A valine on one of the target's helices sat in the middle of the site, with nanobody side chains gathered around it. The target was a hemerythrin domain-containing protein from an unclassified Sphingobium. Every structure and binding outcome here was computed, and none was measured.

The target sequence: MDLDLLHTQHAEITVTARQLADAIAQPAQPAGIGQLRWRLARIVMTHLALEDRIVYPALQRSPDPEQRAQAALLQRQMGGLAQQFADYTAGWSDDRITREWPLFCAQTRVILEVLDARIALEDRFFTPILPELQRLMRG

The starting nanobody: QVQLVESGGGLVQAGGSLRLSCAASGFTSGYYILYWYRQAPGKEREWVAAIFWGFGFTEYADSVKGRFTISRDNAKNTVYLQMNSLKPEDTAVYYCYVRSARDYWGQGTQVTVSA

Predicted starting complex, target first:
């Protein structure tokens, strides 16, 4: 697993999420919401799957008990975000978004804030331990 | 199945406080986002506040920020909405809502704020 991939995915999510956050701050639905939402869903689901299958299991194998404890805490608090995001995505067809623009904006704002919180916590946790995390993911 | 029951609504004078409860049952994990919405007569439902059960992350609509506080009691499977500095504009039926495999809405509780 390449750590440049994790940083690239966090950056890509952050940029795309900001674009969506800007779009839903508008009083009327702008063009291109469907494409933007599809792009965000693809990169988020790919990234969360990578983390859940590879990154967090590697951290659970860390010889450092503080790293294991912090990873377990994040999993308890932020586990299931992939399913929450999938359910959110499936519940919002293009037709429903148009019919229920204010409700879509409200739910999108919340899911983006939760996603941002996860990325921020992970960046703070991963950055100091990147060389060790790389070794754990190889092993 | 998830079931949501709101309570705690009532009549209160402007400037007063009220605490709503959303009793939840049927949760299989702590990873739900629970929303409060409200609907005034003749208006669309509007979002009020949200809490992420697993983390306790909270977010608020601008119109209630600083006045309302959402919280949870995991032992009772209950989410609270503490509403302070109430205004007549807060008059509405208040609903709790969860999205999981499907939409789950409570039956609603009436809040009436008199001038």
């Amino acid at each position: 697993m390449d750590l440049d991939l994790l940083h690239t995915q966090h950056a890509e999510i952050t940029v795309t999420a900001r674009q969506l956050a800007d779009a839903i701050a508008q009083p009327a639905q702008p063009a291109g919401i469907g494409q933007l939402r599809w792009r965000l869903a693809r990169i988020v689901m790919t990234h969360l799957a990578l983390e859940d299958r590879i990154v967090y299991p590697a951290l659970q194998r860390s010889p450092d008990p503080e790293q294991r404890a912090q990873a377990a805490l994040l999993q308890r608090q932020m586990g299931g975000l992939a399913q929450q995001f999938a359910d959110y995505t499936a519940g919002w067809s293009d037709d429903r978004i148009t019919r229920e623009w204010p409700l879509f904006c409200a739910q999108t704002r919340v899911i983006l804030e939760v996603l941002d919180a996860r990325i921020a916590l992970e960046d703070r946790f991963f950055t100091p331990i990147l060389p060790e995390l790389q070794r754990l993911m190889r092993g | 199945q998830v079931q949501l029951v709101e309570s705690g609504g009532g009549l209160v004078q402007a400037g007063g406080s009220l605490r709503l409860s959303c009793a939840a049952s049927g949760f299989t994990s702590g990873y739900y986002i629970l929303y409060w919405y409200r609907q005034a007569p003749g208006k669309e439902r509007e979002w009020v506040a949200a809490i992420f059960w697993g983390f306790g992350f909270t977010e608020y609509a601008d119109s209630v920020k600083g006045r309302f506080t959402i919280s949870r009691d995991n032992a009772k499977n209950t989410v609270y909405l503490q509403m302070n500095s109430l205004k007549p504009e807060d008059t509405a039926v208040y609903y709790c809502y969860v999205r999981s495999a499907r939409d789950y809405w409570g039956q609603g509780t009436q809040v009436t704020v008199s001038a």

With each chain numbered sequentially, that valine was Val110, and the binder's Ile33, Tyr35, Trp47 and Ala50 rested against it. In CDR2, Phe52, Phe55 and Phe57 covered a largely nonpolar stretch of the target, while CDR3 reached the target's charged Asp87 and Arg96. Each round changed the best binder so far, which we'll call the working design.

## Round 1

Given Y31W+Y35R+F57I, predicted binding dropped steeply. The binder's Tyr31 had lain against the target's Arg76 and Gly80, Tyr35 against Gln107 and Val110, and Phe57 against Glu113 and Val114. The variant could not be placed reliably. Burying a charge beside Val110 may have been costly, but no change was tested separately.

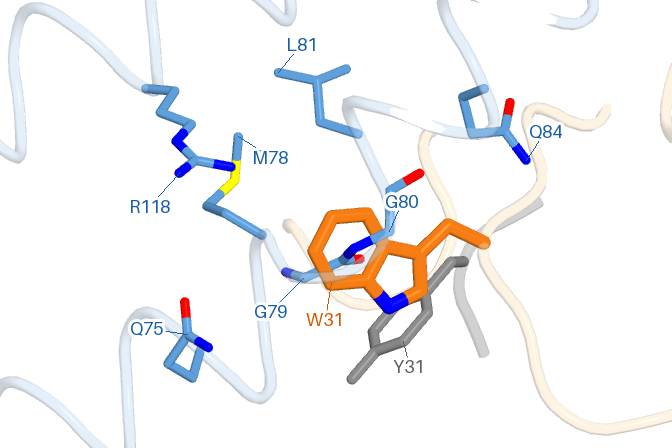
Y31W overlaid on the earlier pose, with the old side chain gray, the new one orange, and target residues including Gly80 and Gln84 blue. Dashes in these pictures mark polar contacts in a single prediction; the discussion ignores those that don't recur across predictions.

## Round 2

With Y32R+S100G, the binder was predicted to hold the target more firmly. Its Tyr32 had only grazed the target's Gln84, whereas arginine settled against it, perhaps helped by a long, flexible side chain. Binder position 100 stayed at the fringe of the target's Asp87. Either change could have been responsible, and both entered the working design.

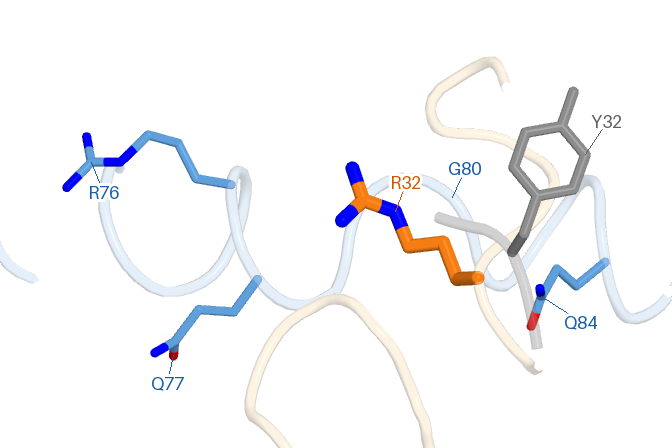
Y32R, with the target's Arg76, Gln77, Gly80 and Gln84.

## Round 3

The F57V change seemed to help predicted binding, and it was kept. Valine met the target's Glu113 and Val114, as phenylalanine had. Elsewhere, the binder's Glu59 gained contact with the target's Val110, and its Tyr97 lost a hydrogen bond to the target's Gln107. The smaller side chain may have let the surfaces settle together differently.

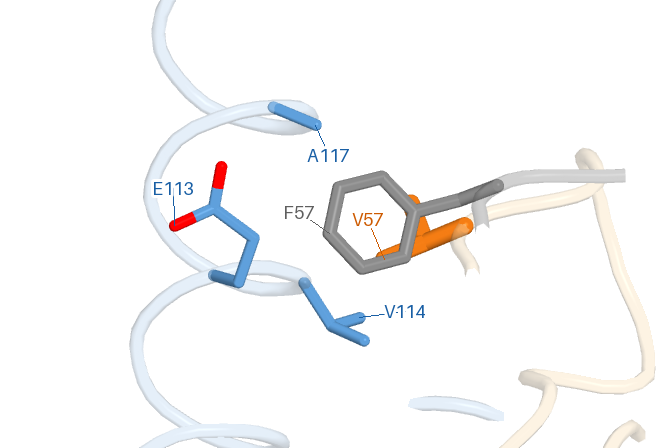
F57V, with the target's Glu113, Val114 and Ala117.

## Round 4

Next modeled was F52L+R99N, which appeared to impair binding severely. The binder's Phe52 had covered the target's Val114, while its Arg99 had hydrogen-bonded to the target's Gln84 and the backbone of Asp87. No dependable complex emerged, so the cause could have been the lost ring, asparagine's shorter reach, or both.

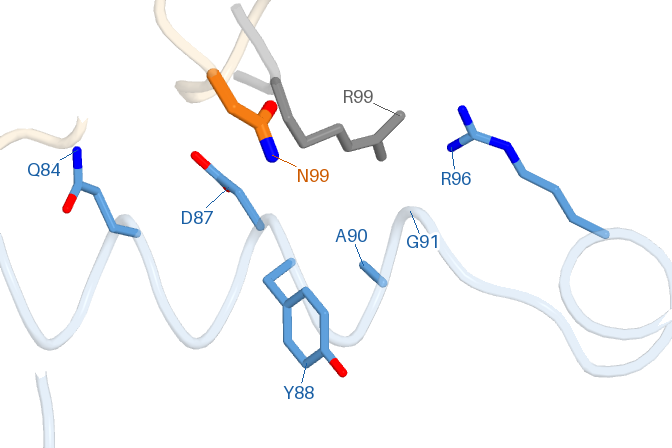
R99N, with target residues including Gln84, Asp87 and Arg96.

## Round 5

Against the working design, the computed outcome for G30S was a large loss. The binder's Gly30 had made no lasting contact, and serine just brushed the target's Gln77. Binder residues Tyr31 and Phe55 even gained contacts, with the target's Gly80 and Arg118 respectively. The contacts did not explain this loss.

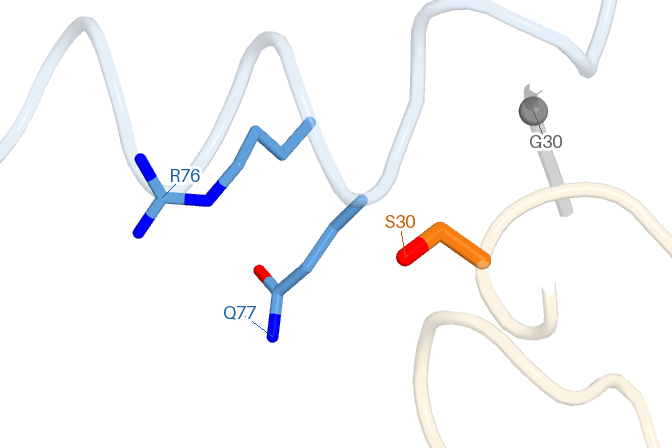
G30S, with the old binder overlaid on the new pose, and the target's Arg76 and Gln77.

## Round 6

Given Y31F, predicted binding stayed about level. By now the binder's Tyr31 only skimmed the target's Gln84, and phenylalanine did likewise, suggesting that the hydroxyl contributed little in this pose. The working design kept tyrosine.

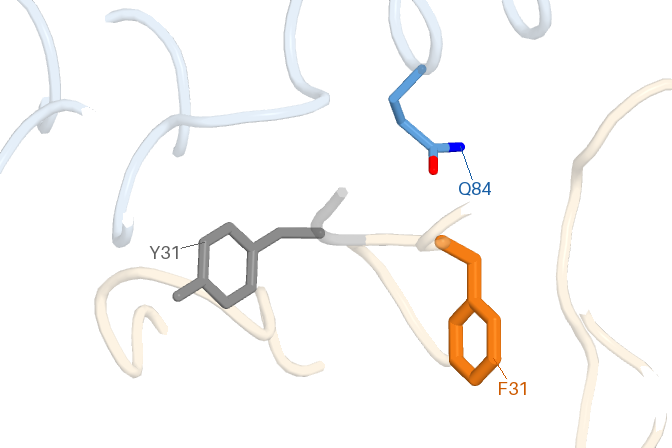
Y31F, with the old binder overlaid on the new pose, and the target's Gln84.

## Round 7

With A101S, the modeled binder held the target about as firmly. Both alanine and serine made only glancing contact with the target's Asp87, so the added hydroxyl apparently found no useful partner. The change was not kept.

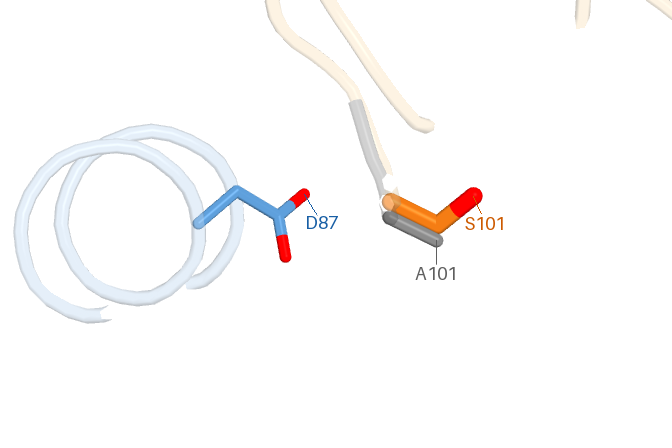
A101S, with the target's Asp87.

## Round 8

The G30R+F52D+R99I changes seemed to hurt badly in the prediction, leaving no trustworthy pose. Aspartate put a charge where the binder's Phe52 had met the target's nonpolar Val114, and isoleucine's side chain could not hydrogen-bond to the backbone of the target's Asp87. Either might have mattered, as might the new bulk at binder position 30.

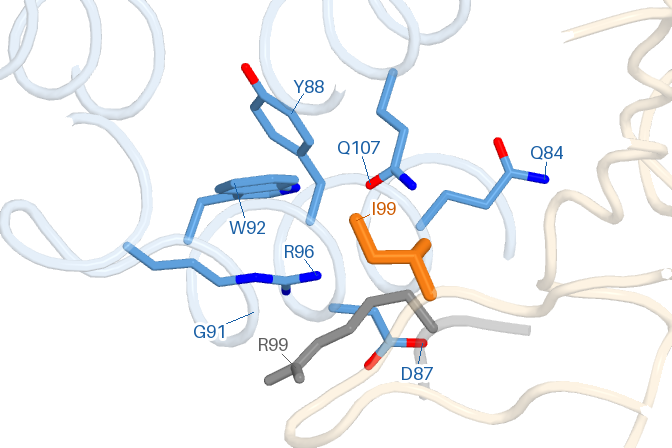
R99I, with target residues including Gln84, Asp87 and Arg96.

## Round 9

The change modeled here was D103Q, and it appeared to weaken binding greatly. The binder's Asp103 had formed a salt bridge with the target's Arg96, and with neutral, slightly longer glutamine, the binder's placement became uncertain. The negative charge probably mattered, especially with the binder's own Arg99 close to that target arginine.

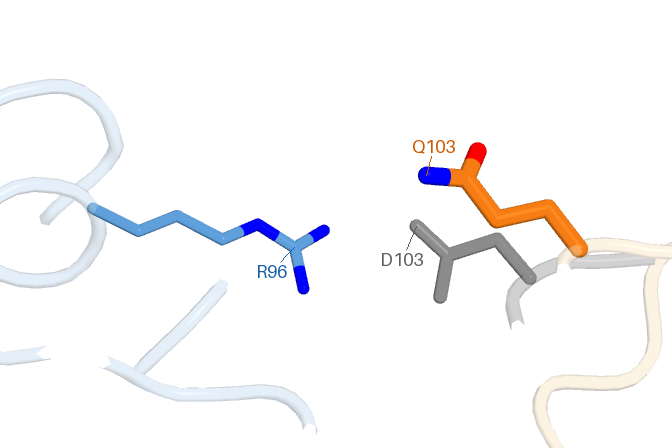
D103Q, with the target's Arg96.

## Round 10

For Y31D+R32K+E59Y, the predicted outcome relative to the working design was a heavy loss. The binder's Asp31 met the target's Gly80 and made a backbone hydrogen bond to Gln84, which Lys32 only grazed, like the arginine at this stage. Binder position 59 shifted from the target's Val110 and Glu113 to Glu113 and Val114, shedding a like-charge pairing, and the binder's Tyr97 regained its hydrogen bond. These contacts offered no clear reason for the result.

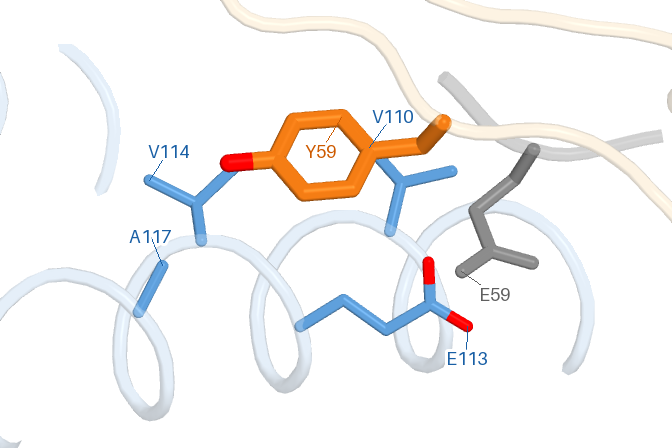
E59Y, with the target's Val110, Glu113, Val114 and Ala117.

## Round 11

Given G30S+F55L+A101S, predicted binding rose, and all three changes were carried forward. The binder's Phe55 had rested on the target's Gln77, and leucine reached Met78 and Leu121 as well, a plausible match of nonpolar side chains. Both serines made only faint contact, while the binder's Tyr31 gained the target's Gly80.

Notice that G30S alone had been a large predicted loss, and A101S neutral. That pointed toward leucine or an interplay among the changes, but F55L was never tried alone.

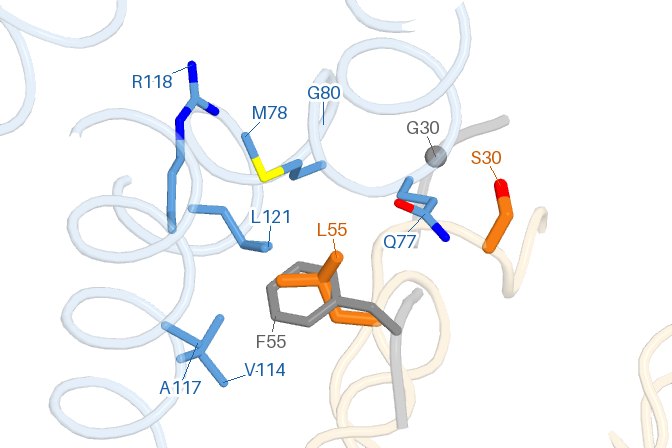
F55L and G30S, with target residues including Gln77, Met78 and Leu121.

## Round 12

With Y31M+Y35K+G100N, the binder was expected to hold the target far less firmly, and no convincing arrangement was found. Its Tyr31 had lain over the target's Gly79 and Gly80, Tyr35 over Gln107 and Val110, and Gly100 at the edge of Asp87. As in round 1, a positive charge at binder position 35 was one suspect among several.

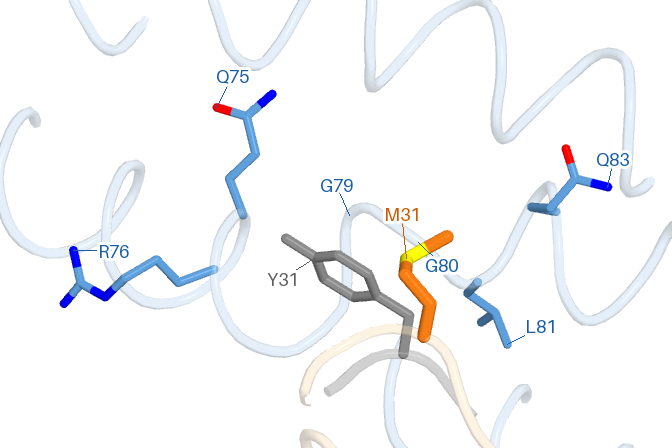
Y31M overlaid on the earlier pose, with target residues including Gly79 and Gly80.

## Round 13

The L55Y change seemed to do serious harm to computed binding. Leucine had nestled among the target's Gln77, Met78 and Leu121, whereas the tyrosine variant had no reliable pose. Since phenylalanine had been accommodated earlier, tyrosine's extra length and polar hydroxyl may have been the difficulty.

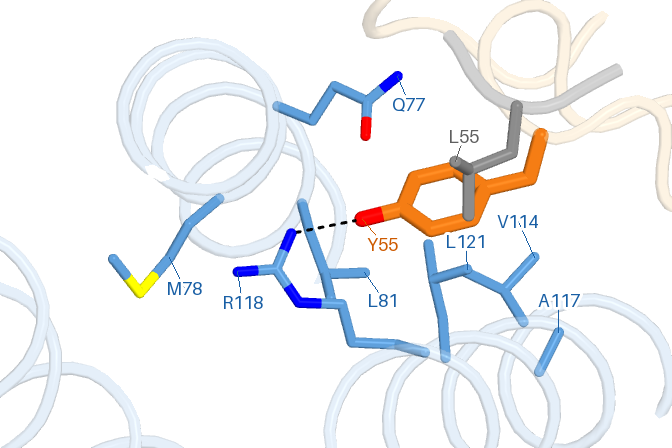
L55Y, with target residues including Gln77, Met78 and Leu121.

## Round 14

Then R32K+Y35S was modeled, and it appeared to impair binding sharply. In the working design, the binder's Arg32 now hydrogen-bonded to the target's Gln84 and formed a salt bridge with Asp87. Lysine kept the charge but neither interaction. Serine lost tyrosine's contacts with the target's Gln107 and Val110, and the binder's Glu59 came away from the target's Glu113. Both changes removed contacts, so neither could be singled out.

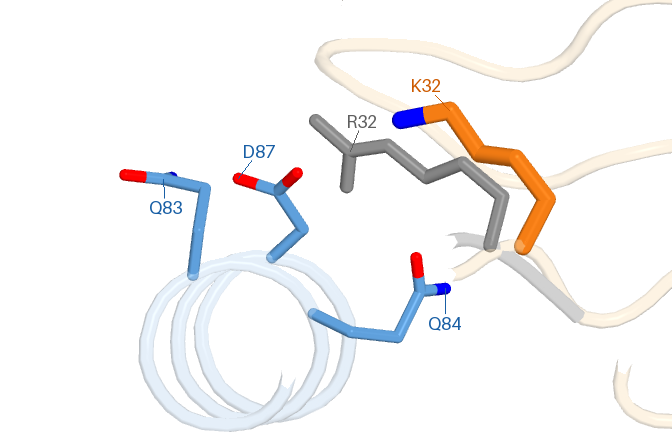
R32K, with the target's Gln83, Gln84 and Asp87.

## Round 15

Compared with the working design, the predicted outcome for Y35W+L55V was a major loss, with the binder's position unresolved. Tryptophan may have crowded the target's Gln107 and Val110, or valine may have been too short to reach the target's Met78 and Leu121.

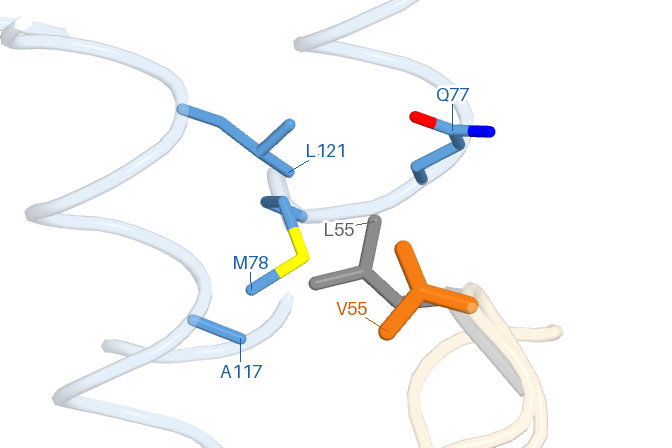
L55V, with the target's Gln77, Met78, Ala117 and Leu121.

## The design and its target

The best design came from round 11 and carried G30S+Y32R+F55L+F57V+S100G+A101S. It was predicted to bind far better than the start, with moderate confidence in its modeled interface.

Its sequence: QVQLVESGGGLVQAGGSLRLSCAASGFTSSYRILYWYRQAPGKEREWVAAIFWGLGVTEYADSVKGRFTISRDNAKNTVYLQMNSLKPEDTAVYYCYVRGSRDYWGQGTQVTVSA

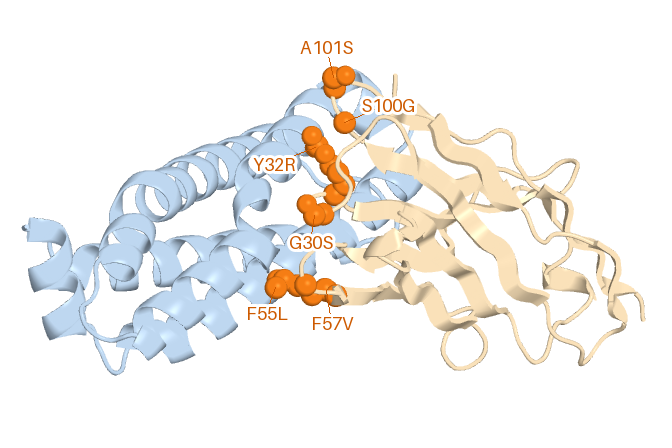
The whole final complex, with the target pale blue, the binder pale orange, and side chains differing from the start as orange spheres.

So what did this target want? The predictions favored aromatic and nonpolar cover over its Val110 and Val114, supplied by the binder's Ile33, Tyr35, Trp47 and Phe52, though none of these was tested alone. They preferred compact valine to phenylalanine at binder position 57, and leucine at 55, facing the target's Met78 and Leu121.

On the polar side, they favored aspartate at binder position 103, opposite the target's Arg96, and arginines at 32 and 99, both engaging the target's Asp87.

The clearest things to avoid in the binder were glutamine at 103, tyrosine at 55, and serine at 30 without its companion changes. Replacing the binder's Tyr35, Phe52, Arg32 or Arg99 also went with large predicted losses, but always alongside other changes, so those warnings were less certain.